# Reading a nanobody interface with acetyl-CoA carboxylase

The starting design is a nanobody that lays all three CDR loops across the strands and adjoining loops of its target, a Lactobacillaceae acetyl-CoA carboxylase sequence that may represent just one domain.

Target: MDAQEVTQHANLIFKRLTPWFKRIPNTRYRLIVVNDVYDHCYNFYIEISRKLTLTRLVPLHEIDDYDLMNLGLILKALNHNCQLPIDFRQFSDNDKRFLNGSFH

Starting nanobody: QVQLVESGGGLVQAGGSLRLSCAASGRTSLIPSMGWFRQAPGKERDIVAAIRILSGKTYYADSVKGRFTISRDNAKNTVYLQMNSLKPEDTAVYYCNARSYDYPSGKLLDSWGQGTQVTVSS

Co-folded model of the target and the binder:
Amino acid sequence: MDAQEVTQHANLIFKRLTPWFKRIPNTRYRLIVVNDVYDHCYNFYIEISRKLTLTRLVPLHEIDDYDLMNLGLILKALNHNCQLPIDFRQFSDNDKRFLNGSFH
Amino acid sequence: QVQLVESGGGLVQAGGSLRLSCAASGRTSLIPSMGWFRQAPGKERDIVAAIRILSGKTYYADSVKGRFTISRDNAKNTVYLQMNSLKPEDTAVYYCNARSYDYPSGKLLDSWGQGTQVTVSS
């Protein structure tokens, strides 16, 4: 995956994220990245939580390039525009450490 | 907690067409993929077609390529299987499948419809 493709993915995730991100009091926002081990892709969701309502997960994007380094590059590019906490699902602890190190 | 409701099965002559529908309800925002499987008597349930909900990417079993088309209507949370040039070998119970993200566990789990009978006479 070249640098242009990385930027396109990051920009699309940010574009789809933006309508959901509101600075509403008592509201928590997290990016959820799911490793789909069956279909070999990465799925992105925005998690929206408030104390008095159910947690919402809204689908944002799917990445078919099943490569941990490319995912790290996309997250690094996304982090320039968006500094939400990220929760990684179905990744090993080693992979989580690699991904967290990639964008800091 | 995804419910799937299938429709559109029936009896058709060889060379004919049918269109199956599967409407999803419940926590549908957590469904990255949906598909169709089929099971003939005495056989295992085999994949027929699948679609990735966000990307629209499709998969087809070799036995149905060029004859069957899977499609989606995301506004209705519904997938369709257009079955053309039907053969007696396509006779089976057709099951809708949704693979959903189970939020508490973080795992992908399968949900199944009740099945709809497709019978192709010669």

All structures and binding effects here are computed, not measured. Numbering runs sequentially along each chain rather than following an antibody scheme.

In CDR1, S29 and L30 meet target L57. In CDR2, L54 rests against target P59 and H61, S55 hydrogen-bonds to target E62, and R52 pairs with target D36, D39 and E62. From CDR3, R99 reaches target Y38 and D39, while Y101 and Y103 cover target V34, E47 and L57.

## L30I+L54V

The L30I+L54V mutant is a keeper, predicted to bind better. Binder I30 retains target L57 and adds V34 and Y45. Binder V54, though smaller than leucine, adds target N43, Y45 and E62 to P59 and H61, and binder T28 now engages target T55 and L57. The β-branched side chains may let the loops seat more closely, but neither can be credited alone. Both are carried forward.

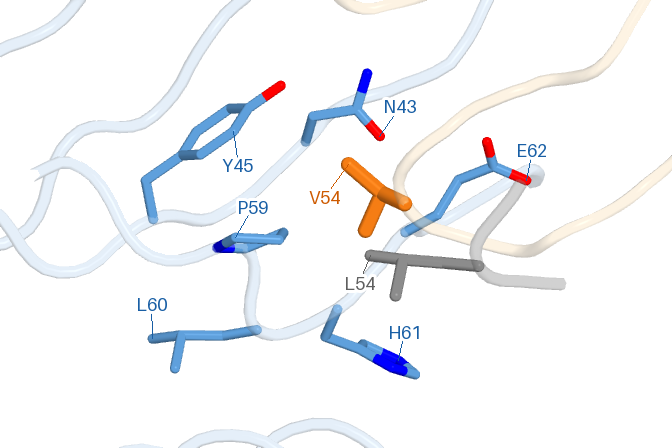
L54V, with the old side chain gray, the new one orange, and target residues including Y45, P59 and H61 blue. Only one of the repeated predictions is pictured each time, with dashes for its possible hydrogen bonds; the text goes by what most predictions agree on, which may be fewer bonds.

## V54L+S55T

After V54L+S55T, the binder is predicted to bind more loosely than the best design so far. Leucine touches only target P59 and H61, and threonine, despite its hydroxyl, makes no hydrogen bond to target E62. Binder T28 also lets go, and new contacts from binder R52 and Y101 apparently do not compensate.

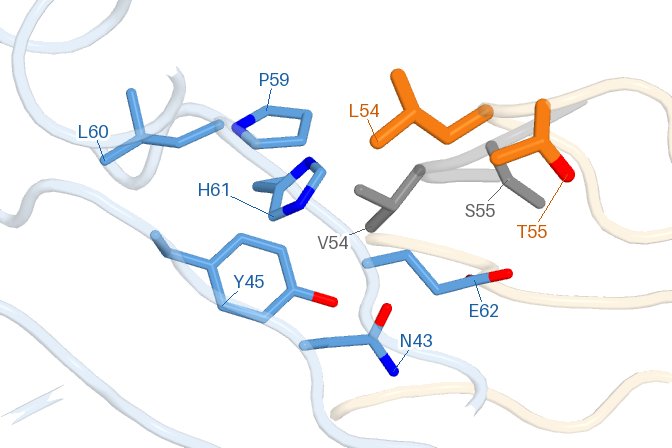
V54L+S55T beside target Y45, P59, H61 and E62.

## S55V

The binder with S55V is expected to bind far less avidly than the best design so far. Valine cannot replace serine's hydrogen bond to target E62 and would put a greasy group beside a carboxylate. That is an inference, since no reliable pose emerges.

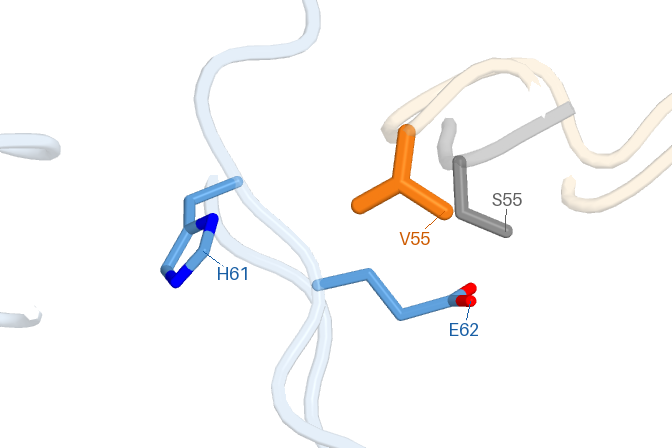
S55V beside target H61 and E62.

## K57Y+R99I

In the K57Y+R99I mutant, the predicted hold is far weaker, with no convincing placement on the target. Binder K57 normally forms salt bridges with target E62 and D64, and binder R99 with target D36 and D39. Removing both charges plausibly spoils the match to this acidic surface.

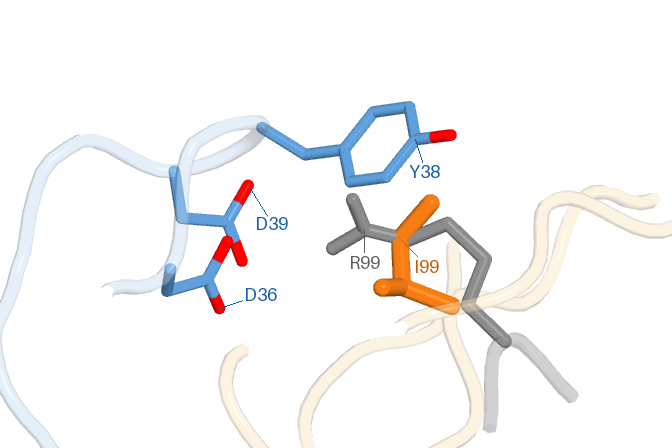
R99I beside target D36, Y38 and D39.

## I30P

I30P is predicted to be a setback. Proline still touches target V34, Y45 and L57, but binder T28 loses target L57, and binder R99 loses target D36 and Y38. Proline's constrained backbone may shift how the whole nanobody sits.

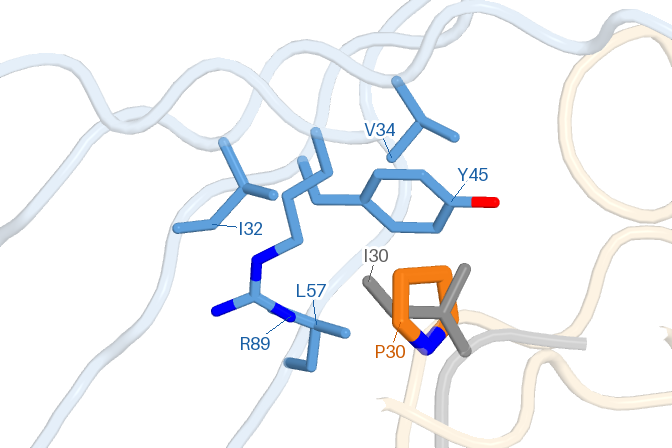
I30P among target V34, Y45 and L57.

## R52F+R99Y

The R52F+R99Y mutant is one to drop, as it is predicted to bind worse. The arginines' salt bridges to target D36, D39, E62 and D64 vanish, and the pose changes. Binder F52 takes over the target patch around Y45, P59 and H61, while binder Y99 lands on target L12 and R16. This suggests that the arginines together help set the orientation.

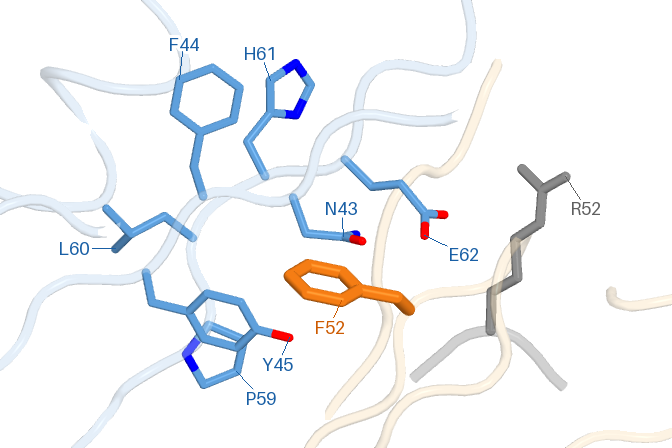
R52F beside target Y45, P59, H61 and E62.

## R99I

After R99I alone, the binder is expected to bind more loosely. Isoleucine stays against target Y38 but cannot pair with D36 or D39, and binder K57 loses its bridge to target E62. Hydrophobic contact seems to replace only part of what arginine offers.

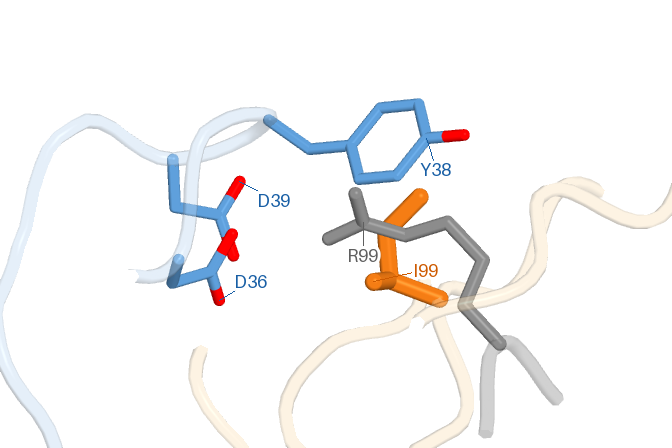
R99I near target D36, Y38 and D39.

## R99D

With R99D, the binder is predicted to bind far less avidly than the best design so far, and it finds no dependable pose. Aspartate would face target D36 and D39 with their own charge. Repulsion would explain why it fares worse than neutral isoleucine.

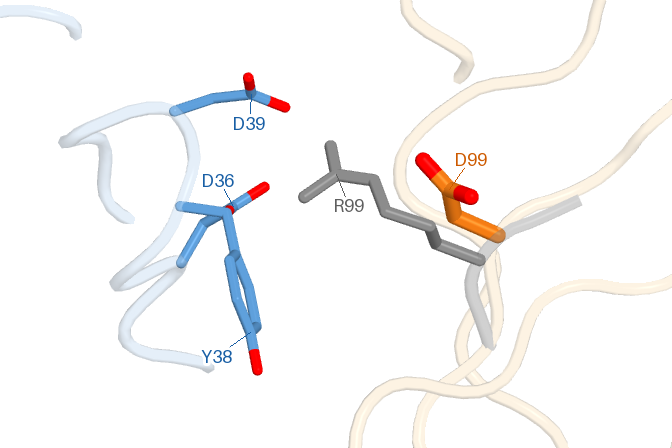
R99D beside target D36, Y38 and D39.

## S55A

In the S55A mutant, the modelled hold is weaker. Alanine still touches target E62 but loses the hydrogen bond, and binder Y103 loses its backbone bond to target R89. Since valine does worse still, both serine's hydroxyl and its small size probably matter.

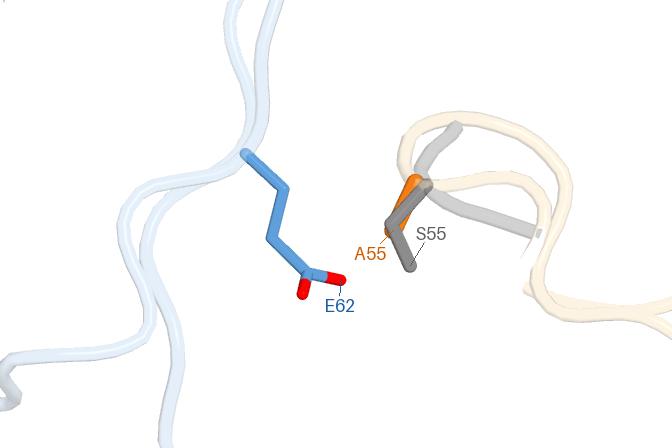
S55A beside target E62.

## V54S+R99Q

V54S+R99Q is predicted to be a major setback, leaving no trustworthy structure to inspect. Serine would give up valine's nonpolar contact with target Y45 and P59, and glutamine cannot form salt bridges with target D36 and D39. The two effects cannot be separated here.

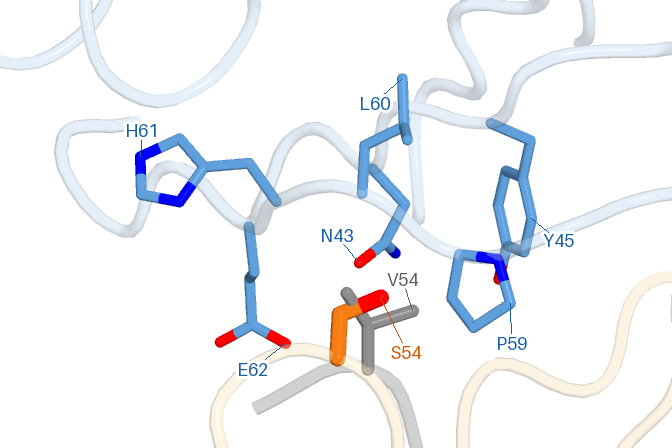
V54S beside target N43, Y45, P59 and H61.

## V54T

The V54T mutant is one to discard, with far worse predicted binding and an uncertain pose. Threonine has nearly valine's shape, with a hydroxyl replacing a methyl. The likely cost is burying that polar group against target Y45 and P59 without a good hydrogen-bond partner.

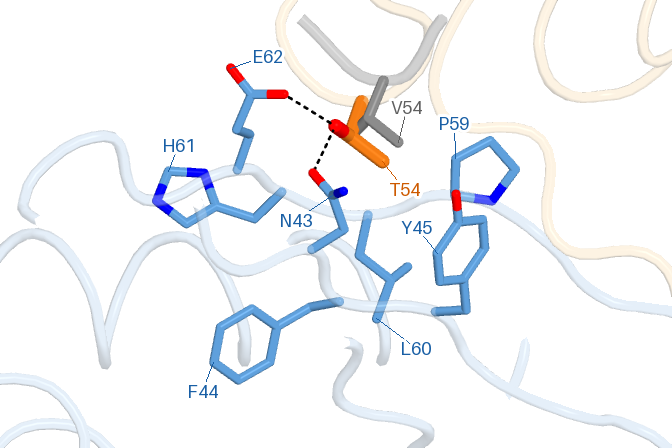
V54T beside target N43, Y45, P59 and H61.

## V54L+Y103F

After V54L+Y103F, the computed binding is looser. This time leucine keeps valine's neighbours and adds target L60. Binder F103, lacking tyrosine's hydroxyl, loses the hydrogen bonds to target E47 and R89 and lies against V34, R89 and Q90. Several salt bridges also rearrange, so the hydroxyl is only one possible cause.

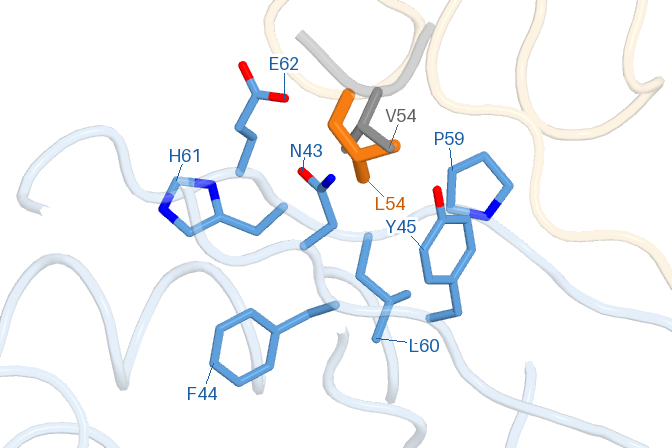
V54L beside target Y45, P59, L60 and H61.

## K107T

The binder with K107T is expected to bind more avidly than the best design so far. Neither side chain holds a steady target contact in this comparison. Nearby, a backbone hydrogen bond to target R89 passes from binder Y103 to P104, while binder R52 loses its bridge to target D39. The contacts do not clearly explain the gain. K107T joins L30I+L54V.

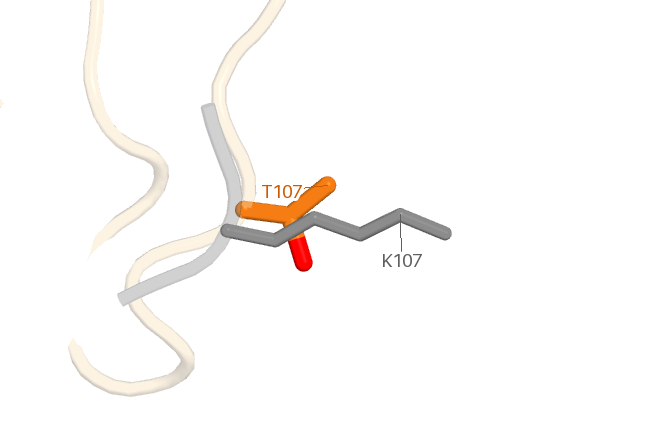
K107T, with no target residue close enough to draw.

## L108P

In the L108P mutant, the predicted hold is stronger, although proline gives up leucine's contact with target Y38. Binder R52 regains its bridge to target D39, binder Y103 reaches target I32, and binder T28 settles against target T55. Meanwhile binder I30 leaves target V34 and L57, and binder Y101 leaves target V34. Proline may act indirectly by stiffening CDR3 in a favorable shape. The substitution is kept.

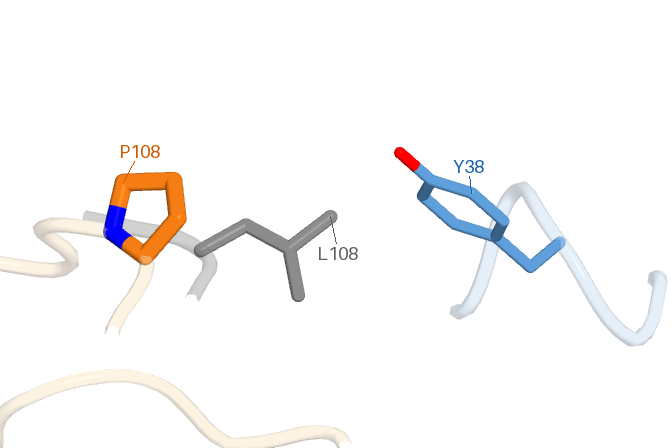
L108P near target Y38.

## V54L+G106F

V54L+G106F is predicted to be a large step backward. Binder F106 finds target I32, V34, L57, R89 and Q90, but leucine's footprint shrinks to target P59 and H61, and binder T28 detaches. The new CDR3 contacts may come at the expense of the other loops.

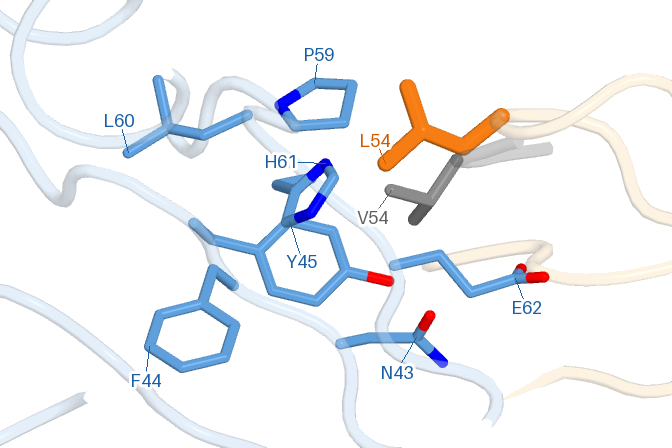
V54L beside target Y45, P59 and H61.

## I30L+V54L

The I30L+V54L mutant is dropped, being predicted to bind far worse. Restoring both starting leucines leaves no credible pose. Binder I30 and V54 both touch target Y45, so their shapes may matter there, though either substitution could dominate.

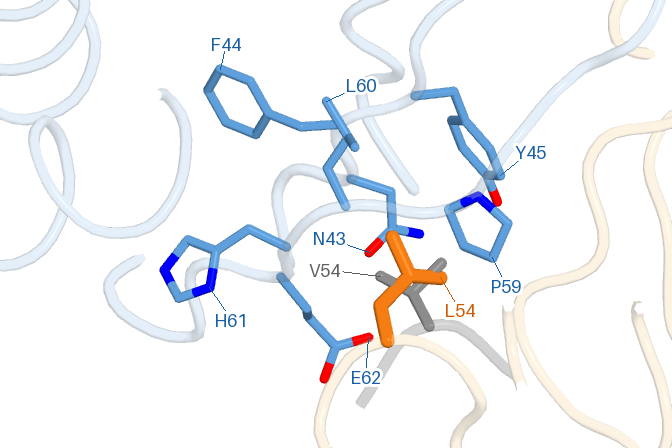
V54L near target N43, Y45 and P59.

## V54L+S55T with T107 and P108 present

After V54L+S55T on this background, the binder is expected to bind much more loosely, and its position is unresolved. The earlier losses around target Y45 and E62 may recur. The CDR3 changes evidently do not rescue this pair.

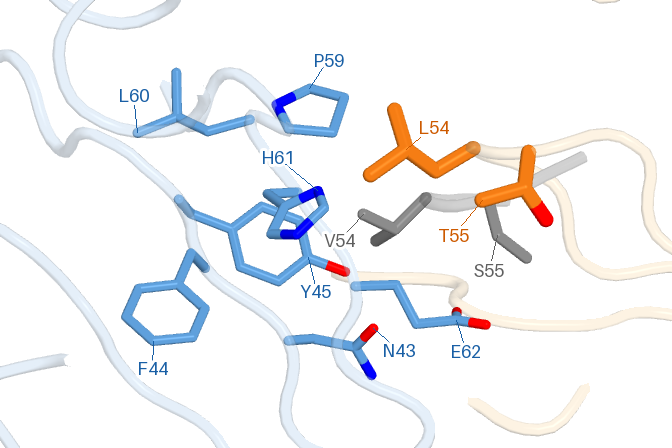
V54L+S55T near target Y45, H61 and E62.

## G106F

With G106F alone, the binder is predicted to bind far less avidly than the best design so far. Glycine has no lasting target contact, whereas phenylalanine reaches target I32, V34 and R89. However, binder T28, K57 and framework N74 lose contacts with target T55, E62 and P59, respectively. The ring may displace the binder, or the loop may need glycine's flexibility.

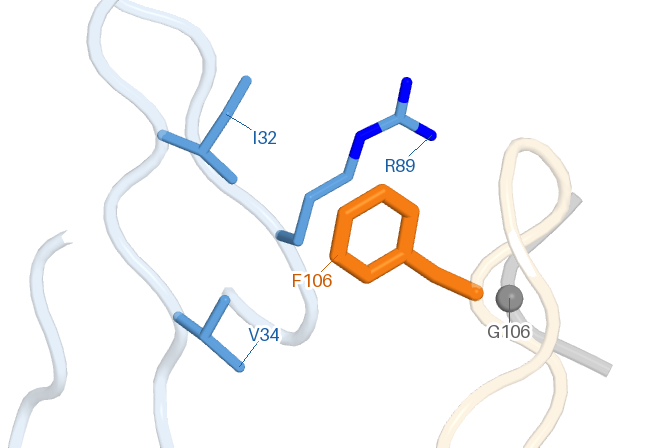
G106F beside target I32, V34 and R89.

## S33Q

In the S33Q mutant, the computed hold is essentially unchanged. Neither side chain at this CDR1 position engages the target consistently, which fits the neutral result. Serine stays.

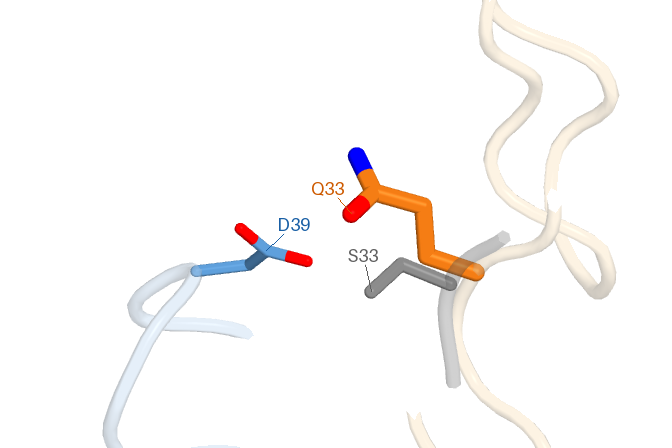
S33Q near target D39.

## L30I+L54V+K107T+L108P

The best design overall carries L30I+L54V+K107T+L108P. It is predicted to bind far better than the start, with a confidently modelled interface.

Final nanobody: QVQLVESGGGLVQAGGSLRLSCAASGRTSIIPSMGWFRQAPGKERDIVAAIRIVSGKTYYADSVKGRFTISRDNAKNTVYLQMNSLKPEDTAVYYCNARSYDYPSGTPLDSWGQGTQVTVSS

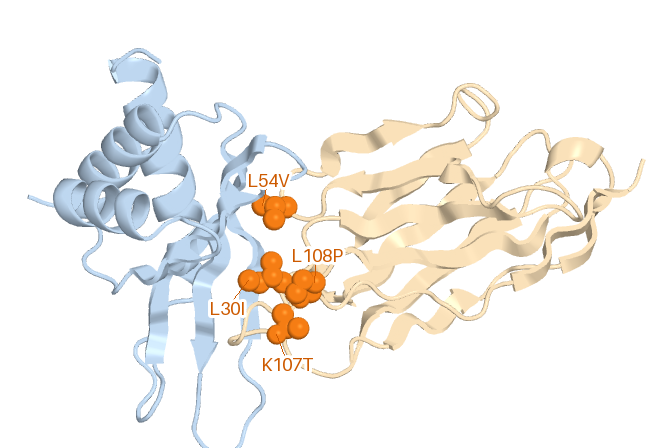
The final complex, with the target pale blue, the binder pale orange and the substituted side chains as orange spheres.

## What this target wants

The predictions favor a compact hydrophobic contact flanked by positive charge. Binder position 54 prefers valine against target N43, Y45, P59, H61 and E62, accompanied by isoleucine at binder position 30. Binder position 55 prefers serine, small and able to hydrogen-bond to target E62. Binder R52, K57 and R99 complement target D36, D39, E62 and D64, although only R99 is tested alone.

Binder T28 bonds to the backbone of target T55, and binder Y103 bonds to target R30 and E47 while lying against I32, L57 and R89. Threonine at binder position 107 and proline at 108 are favored without steady contact, perhaps through loop shape.

On the binder, the predictions argue against polar residues at 54, neutral or acidic residues at 99, alanine or β-branching at 55, proline at 30 and phenylalanine at 106. Leucine at 54 also loses in every combination tried. Extra contacts from one loop seem a poor trade when they unsettle the others.